Scientist: The target is the disease resistance N-terminal domain-containing protein from Triticum turgidum subsp. durum.

Target sequence: MAAVLASLLGSCASKLKDIIIDEAILILGVEKELTKLLRRVELIQCCINDAEKRRTKEQAVNNWLGQLRDVIYDVDEILDVARCKGSKLLADHPSPSSGKSVACKGLSVSSCFCNIVPRRDVAVRIRSLNKKIENIANDKDIFDFQQ

Starting minibinder: MEEEIRRVRVMAMRAANSVLNTLDEEGPEEARRVLREFVREYKEYIESLSPELREIAREIYEENKKIALKEYNDEEEFRRAMRLLQRIIEELFS

Predicted complex (target, then binder):
Amino acid sequence: MAAVLASLLGSCASKLKDIIIDEAILILGVEKELTKLLRRVELIQCCINDAEKRRTKEQAVNNWLGQLRDVIYDVDEILDVARCKGSKLLADHPSPSSGKSVACKGLSVSSCFCNIVPRRDVAVRIRSLNKKIENIANDKDIFDFQQ
Amino acid sequence: MEEEIRRVRVMAMRAANSVLNTLDEEGPEEARRVLREFVREYKEYIESLSPELREIAREIYEENKKIALKEYNDEEEFRRAMRLLQRIIEELFS
């Protein structure tokens, strides 16, 4: 239904806005890539209501929305991993001397993953998701969605 | 002071990681452009710091500047220089 995917896009955009200025994210050096991602999510938000209306009549639009949904879930996951990894990098210096990972207090599987994922791999994954959402955004032009 | 120390470390490590990320995705020419941009930005930032931190920040600036000005024959030499810079940054804050 249109409300679910529109809500996911809104939540993703809001999370991106908050996370881009977070020191845990800044230390990773990915803020420019996340800014690009935010702009692309916002671009897709402009056409999401039209796309949802058309998905029941056009299988290609329905498939496009499925791809979008999958990417948005992947974006949400990598943002959790990134915040966790950045928080660990912050904690490696004299902050409150705690051996525990504060960012890993999130209960998602992606938060647990941050202990084994190198910083470089987080950056690569964010750029890969940028390329995926760019392709999705470009495909919307093929469908000539109404704003 | 502790907040100011953290911000200096974050800024320095952000820059190094941004350069390394760019090296992976865009190659050494673009990575050097990003490094030069940061060097200019970082110089201005130093003047906003308390006197106690300016010496550490200037040392980081000089190391970034040395890398930005040096001509490297291959990508791995540049990458090793950026990794050494990161170790220098961590030593300065340990």

Every structure and outcome here is predicted, and none is measured.

What's the likely effect of N17L/F93Q on the binder?

Colleague: Asn17 hydrogen-bonds to the target's Ile27 backbone and Arg119 and rests against Leu28, while Phe93 only grazes target His93. Likely a large loss in binding, so the start remains the running best. No reliable complex emerges. Leucine's side chain cannot make those hydrogen bonds, a plausible cause, though F93Q may contribute.

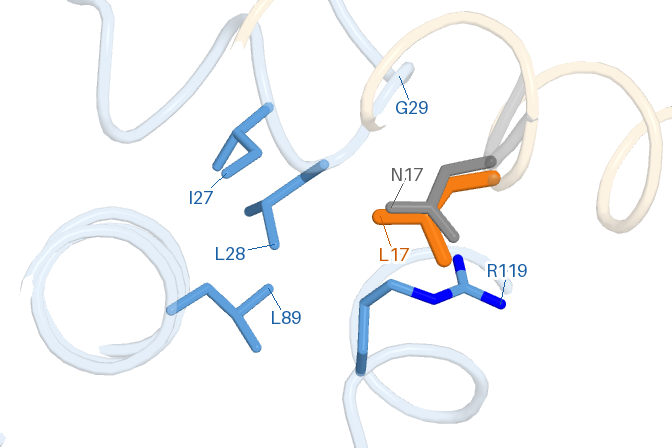
N17L laid onto the earlier pose near target Ile27, Leu28 and Arg119, with the old side chain gray, the new one orange and target residues blue. Here and below, any dashes link polar atoms that lie close in one sampled model; the text goes by what most predictions agree on, which may be fewer bonds.

Scientist: Give a verdict on E2W: tighter, looser, or the same?

Colleague: Glu2, early in the binder's first helix, has no lasting target contact. Predicted to be much looser, so it is dropped. The binder's placement becomes uncertain, which the contacts don't explain.

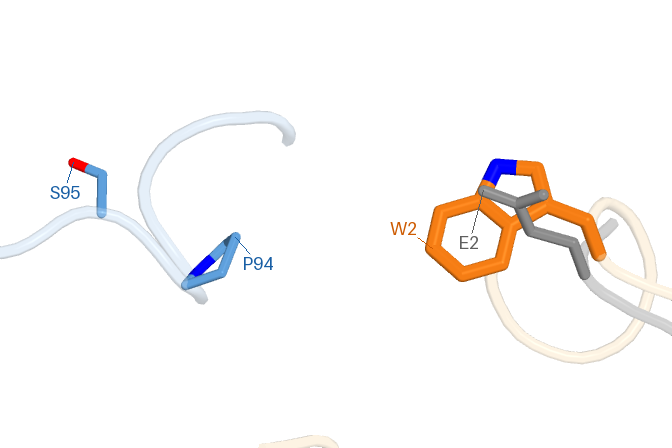
E2W with target Pro94 and Ser95.

Scientist: Does E2D/E25R leave binding unchanged?

Colleague: Besides Glu2, this replaces Glu25, which forms a salt bridge from helix 1 to target Arg127. No, predicted binding falls sharply, and neither substitution stays. There is no dependable pose. Arginine may repel Arg127, but position 2 could also be responsible.

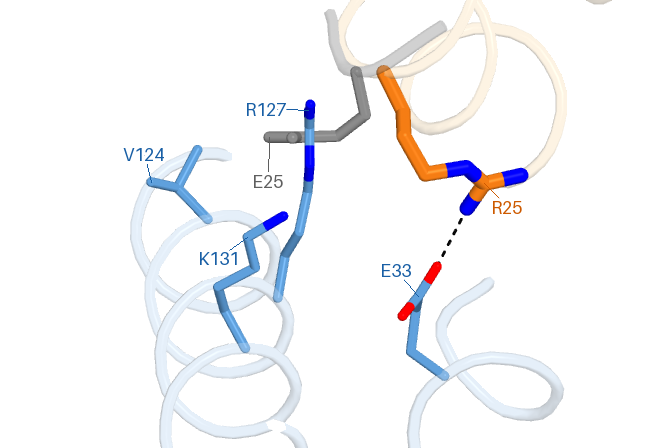
E25R with target Glu33, Arg127 and Lys131.

Scientist: Would N21I be considered affinity-maturing?

Colleague: Asn21, in helix 1, hydrogen-bonds to the target's Leu28 and Gly29 backbone and to Arg119. No, it severely erodes predicted affinity and is discarded. The binder finds no clear placement, probably because a nonpolar side chain cannot replace the amide's bonds.

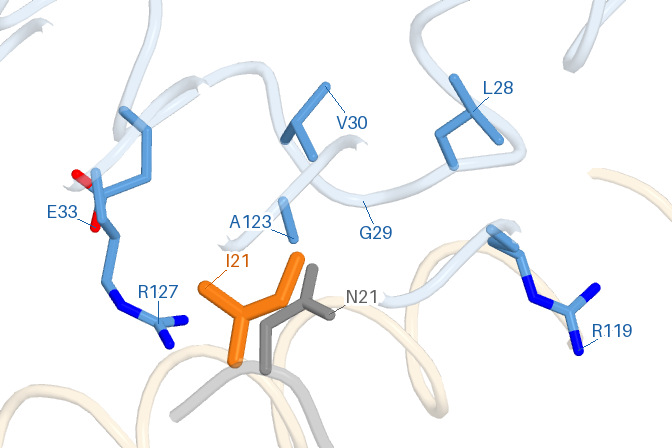
N21I with target Leu28, Gly29 and Arg119.

Scientist: Is the V10R/S18E variant a stronger binder?

Colleague: In helix 1, Val10 sits against target Glu23 and Ile27, and Ser18 brushes target Gly29 and Glu31. No, it's modelled as far weaker, so we keep the start. No convincing complex forms. Arginine may be too large beside Ile27, or glutamate may repel Glu31; the effects aren't separated.

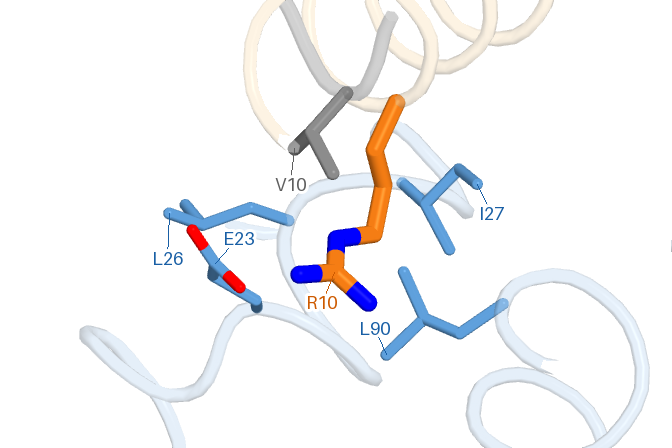
V10R laid onto the earlier pose near target Glu23, Ile27 and Leu90.

Scientist: What should we expect from N21F/E26G?

Colleague: Asn21 makes those backbone bonds, while Glu26, further along the helix, only skims target Arg127. Likely a large loss in binding, and both are set aside. The pose is unresolved. As with isoleucine, losing the amide could be explanation enough, though glycine may also loosen the helix.

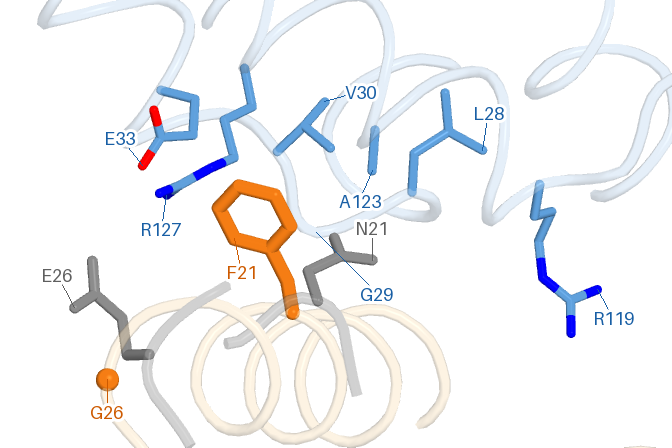
N21F/E26G with target Leu28, Gly29, Arg119 and Arg127.

Scientist: Tighter, looser, or the same for E25R/E26S?

Colleague: Both glutamates meet target Arg127, Glu25 through its salt bridge and Glu26 only marginally. Much looser in the prediction, leaving the start as the running best. No trustworthy pose appears. Repulsion between Arg25 and Arg127 would fit both variants carrying E25R, but neither isolates it.

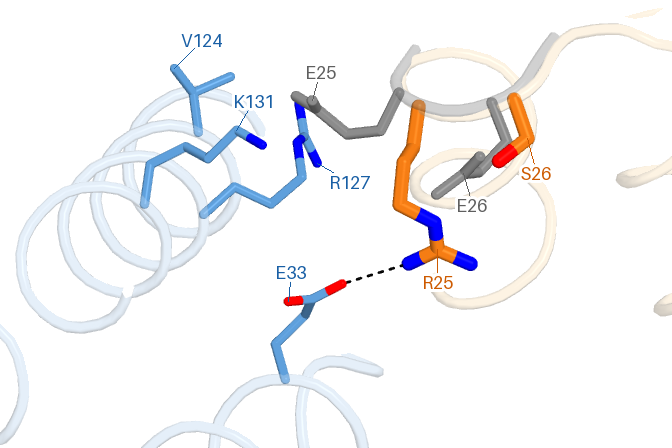
E25R/E26S with target Glu33, Arg127 and Lys131.

Scientist: Does I5R/A15V leave binding unchanged?

Colleague: Neither Ile5 nor Ala15, both in helix 1, touches the target consistently. No, predicted binding goes up, and this becomes the running best. The new residues make no steady target contact either, so the contacts don't explain the gain, and neither can be credited alone.

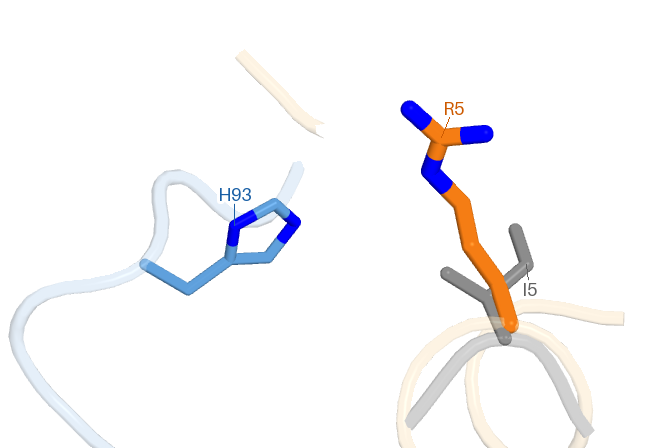
I5R with target His93.

Scientist: On that background, would S18R mature affinity?

Colleague: Ser18 now just grazes target Gly29. No, it erodes computed affinity, so serine stays. Arginine lies against target Gly29 and Lys32, and repulsion from the lysine probably outweighs the added packing.

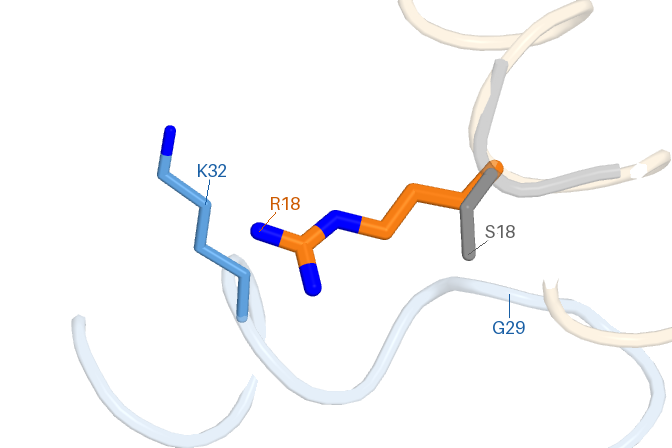
S18R with target Gly29 and Lys32.

Scientist: Is E2Q/N17G a stronger binder?

Colleague: Glu2 still lacks a steady partner, while Asn17 bonds to the target's Ile27 backbone and Arg119. No, it's predicted to be far weaker and isn't kept. The binding mode is uncertain. Glycine, like leucine, gives up the amide, a likely cost, but position 2 is also sensitive.

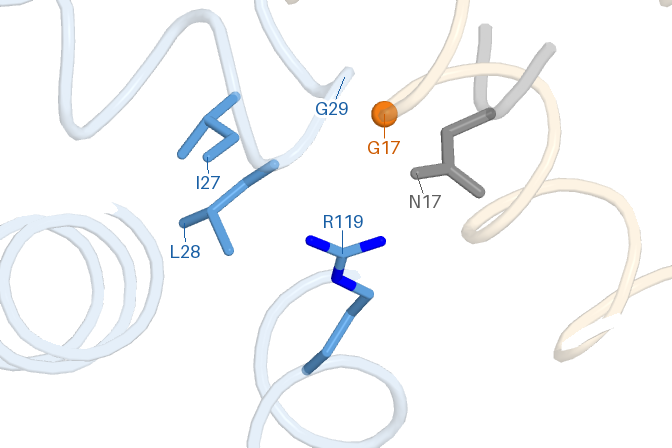
N17G with target Ile27, Leu28 and Arg119.

Scientist: What's the likely effect of V10I?

Colleague: Val10 nestles against target Ile27. Likely a loss in binding, so valine remains. Isoleucine touches target Glu23 and Leu90 as well as Ile27. Its extra bulk may crowd a snug site, which would also fit the V10R variant.

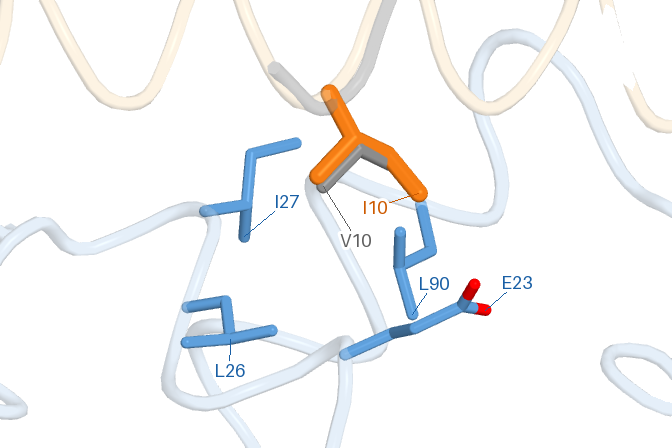
V10I with target Glu23, Ile27 and Leu90.

Scientist: Your verdict on E25G/R36E?

Colleague: In the running best, Glu25 leans on target Arg127 but also lies near the like-charged target Glu33. Arg36, in helix 2, has no regular target contact. Predicted tighter, and both substitutions carry forward. Gly25 scarcely reaches Arg127, which now makes a backbone hydrogen bond with binder Asn21, and Glu36 finds no steady partner. Removing a side chain may ease repulsion and make room for Arg127, whereas arginine would add bulk and positive charge. Still, binder Glu26 now approaches Glu33, and R36E may contribute.

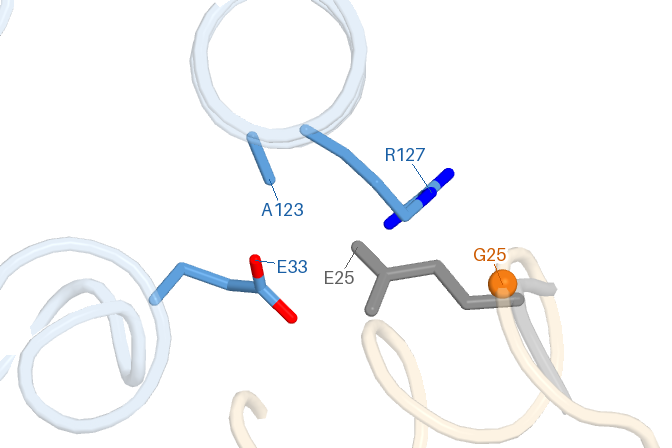
E25G with target Glu33, Ala123 and Arg127.

Scientist: Is binding unchanged by N21Y/G25E?

Colleague: Asn21 now bonds to target Leu28, Gly29, Arg119 and Arg127, and Gly25 brushes that last arginine. No, predicted binding drops steeply, and the running best stands. No credible pose remains. Tyrosine probably cannot reproduce the amide's geometry, and restoring Glu25 may add to the cost.

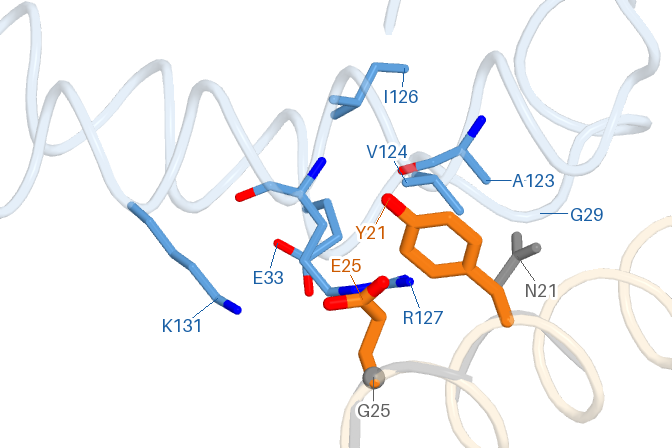
N21Y/G25E laid onto the earlier pose near target Gly29, Glu33 and Arg127.

Scientist: Would N21S count as affinity-maturing?

Colleague: This puts a smaller polar residue into Asn21's same hydrogen-bond network. No, it greatly erodes expected affinity, so asparagine stays. The complex is again ill-defined. Polarity alone seems insufficient: serine is probably too short to bridge the target's backbone and Arg119.

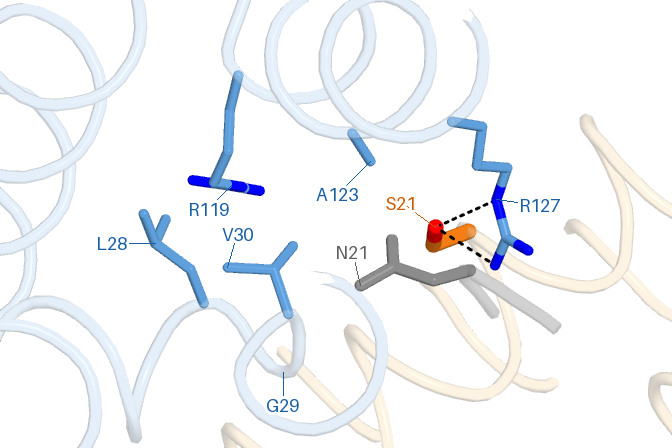
N21S with target Leu28, Gly29 and Arg119.

Scientist: Is the V34E variant a stronger binder?

Colleague: Val34, in helix 2, has no persistent target contact. Yes, it's predicted to be stronger and becomes the running best. Glu34 forms a salt bridge with target Lys32, and binder Ser18 settles against target Gly29. The charge pairing likely explains the gain, mirroring the result of putting Arg18 near the same lysine.

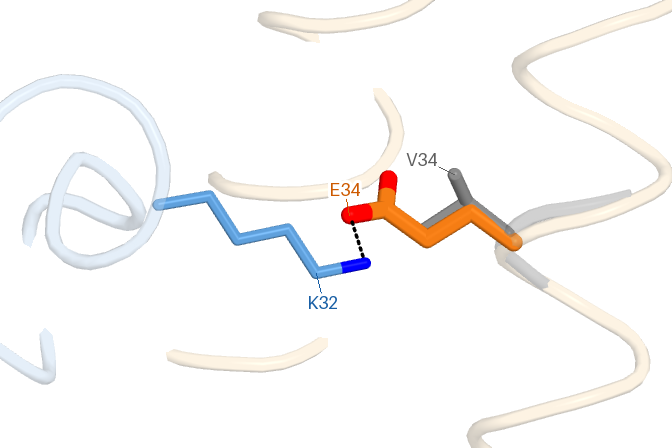
V34E with target Lys32.

Scientist: Which design is best overall?

Colleague: The one carrying I5R/A15V/E25G/V34E/R36E. It is predicted to bind far better than the start, with a confidently modelled interface.

Final sequence: MEEERRRVRVMAMRVANSVLNTLDGEGPEEARRELEEFVREYKEYIESLSPELREIAREIYEENKKIALKEYNDEEEFRRAMRLLQRIIEELFS

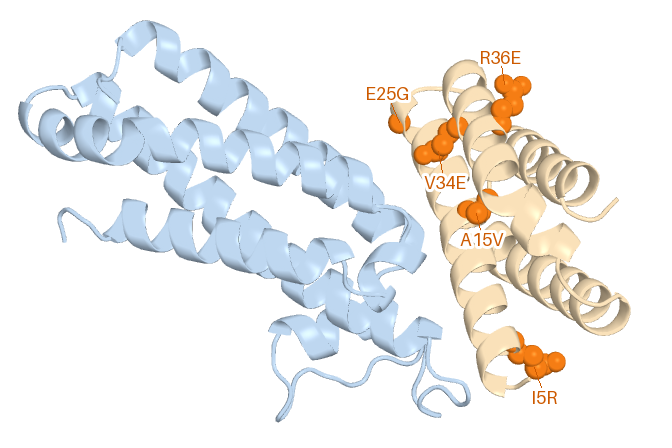
The final complex, with the target pale blue, the binder pale orange and side chains that differ from the start as orange spheres.

Scientist: What does this target want from a binder?

Colleague: The predictions favor asparagines at binder positions 17 and 21, bonding to the target backbone from Ile27 to Gly29 and to Arg119; the evidence is cleanest for Asn21. Along the same helix, compact Val10 and nonpolar Met13 cover target Ile27, Arg6 and Arg14 pair with target Glu23 and Glu31, and Arg9 bonds to the backbone of target Leu89 and Leu90.

They also favor acidic residues facing the target's Lys32, Arg119 and Arg120. Binder Glu34 and Glu37 meet Lys32, Glu71 meets Arg119, and Asp24 and Glu77 meet Arg120. Gly25 with Glu36, and Arg5 with Val15, are supported only as pairs.

They argue against replacing either asparagine, enlarging Val10, or placing positive charge near target Lys32 and possibly Arg127. Binder Glu2 is also best left alone, although its contacts don't say why.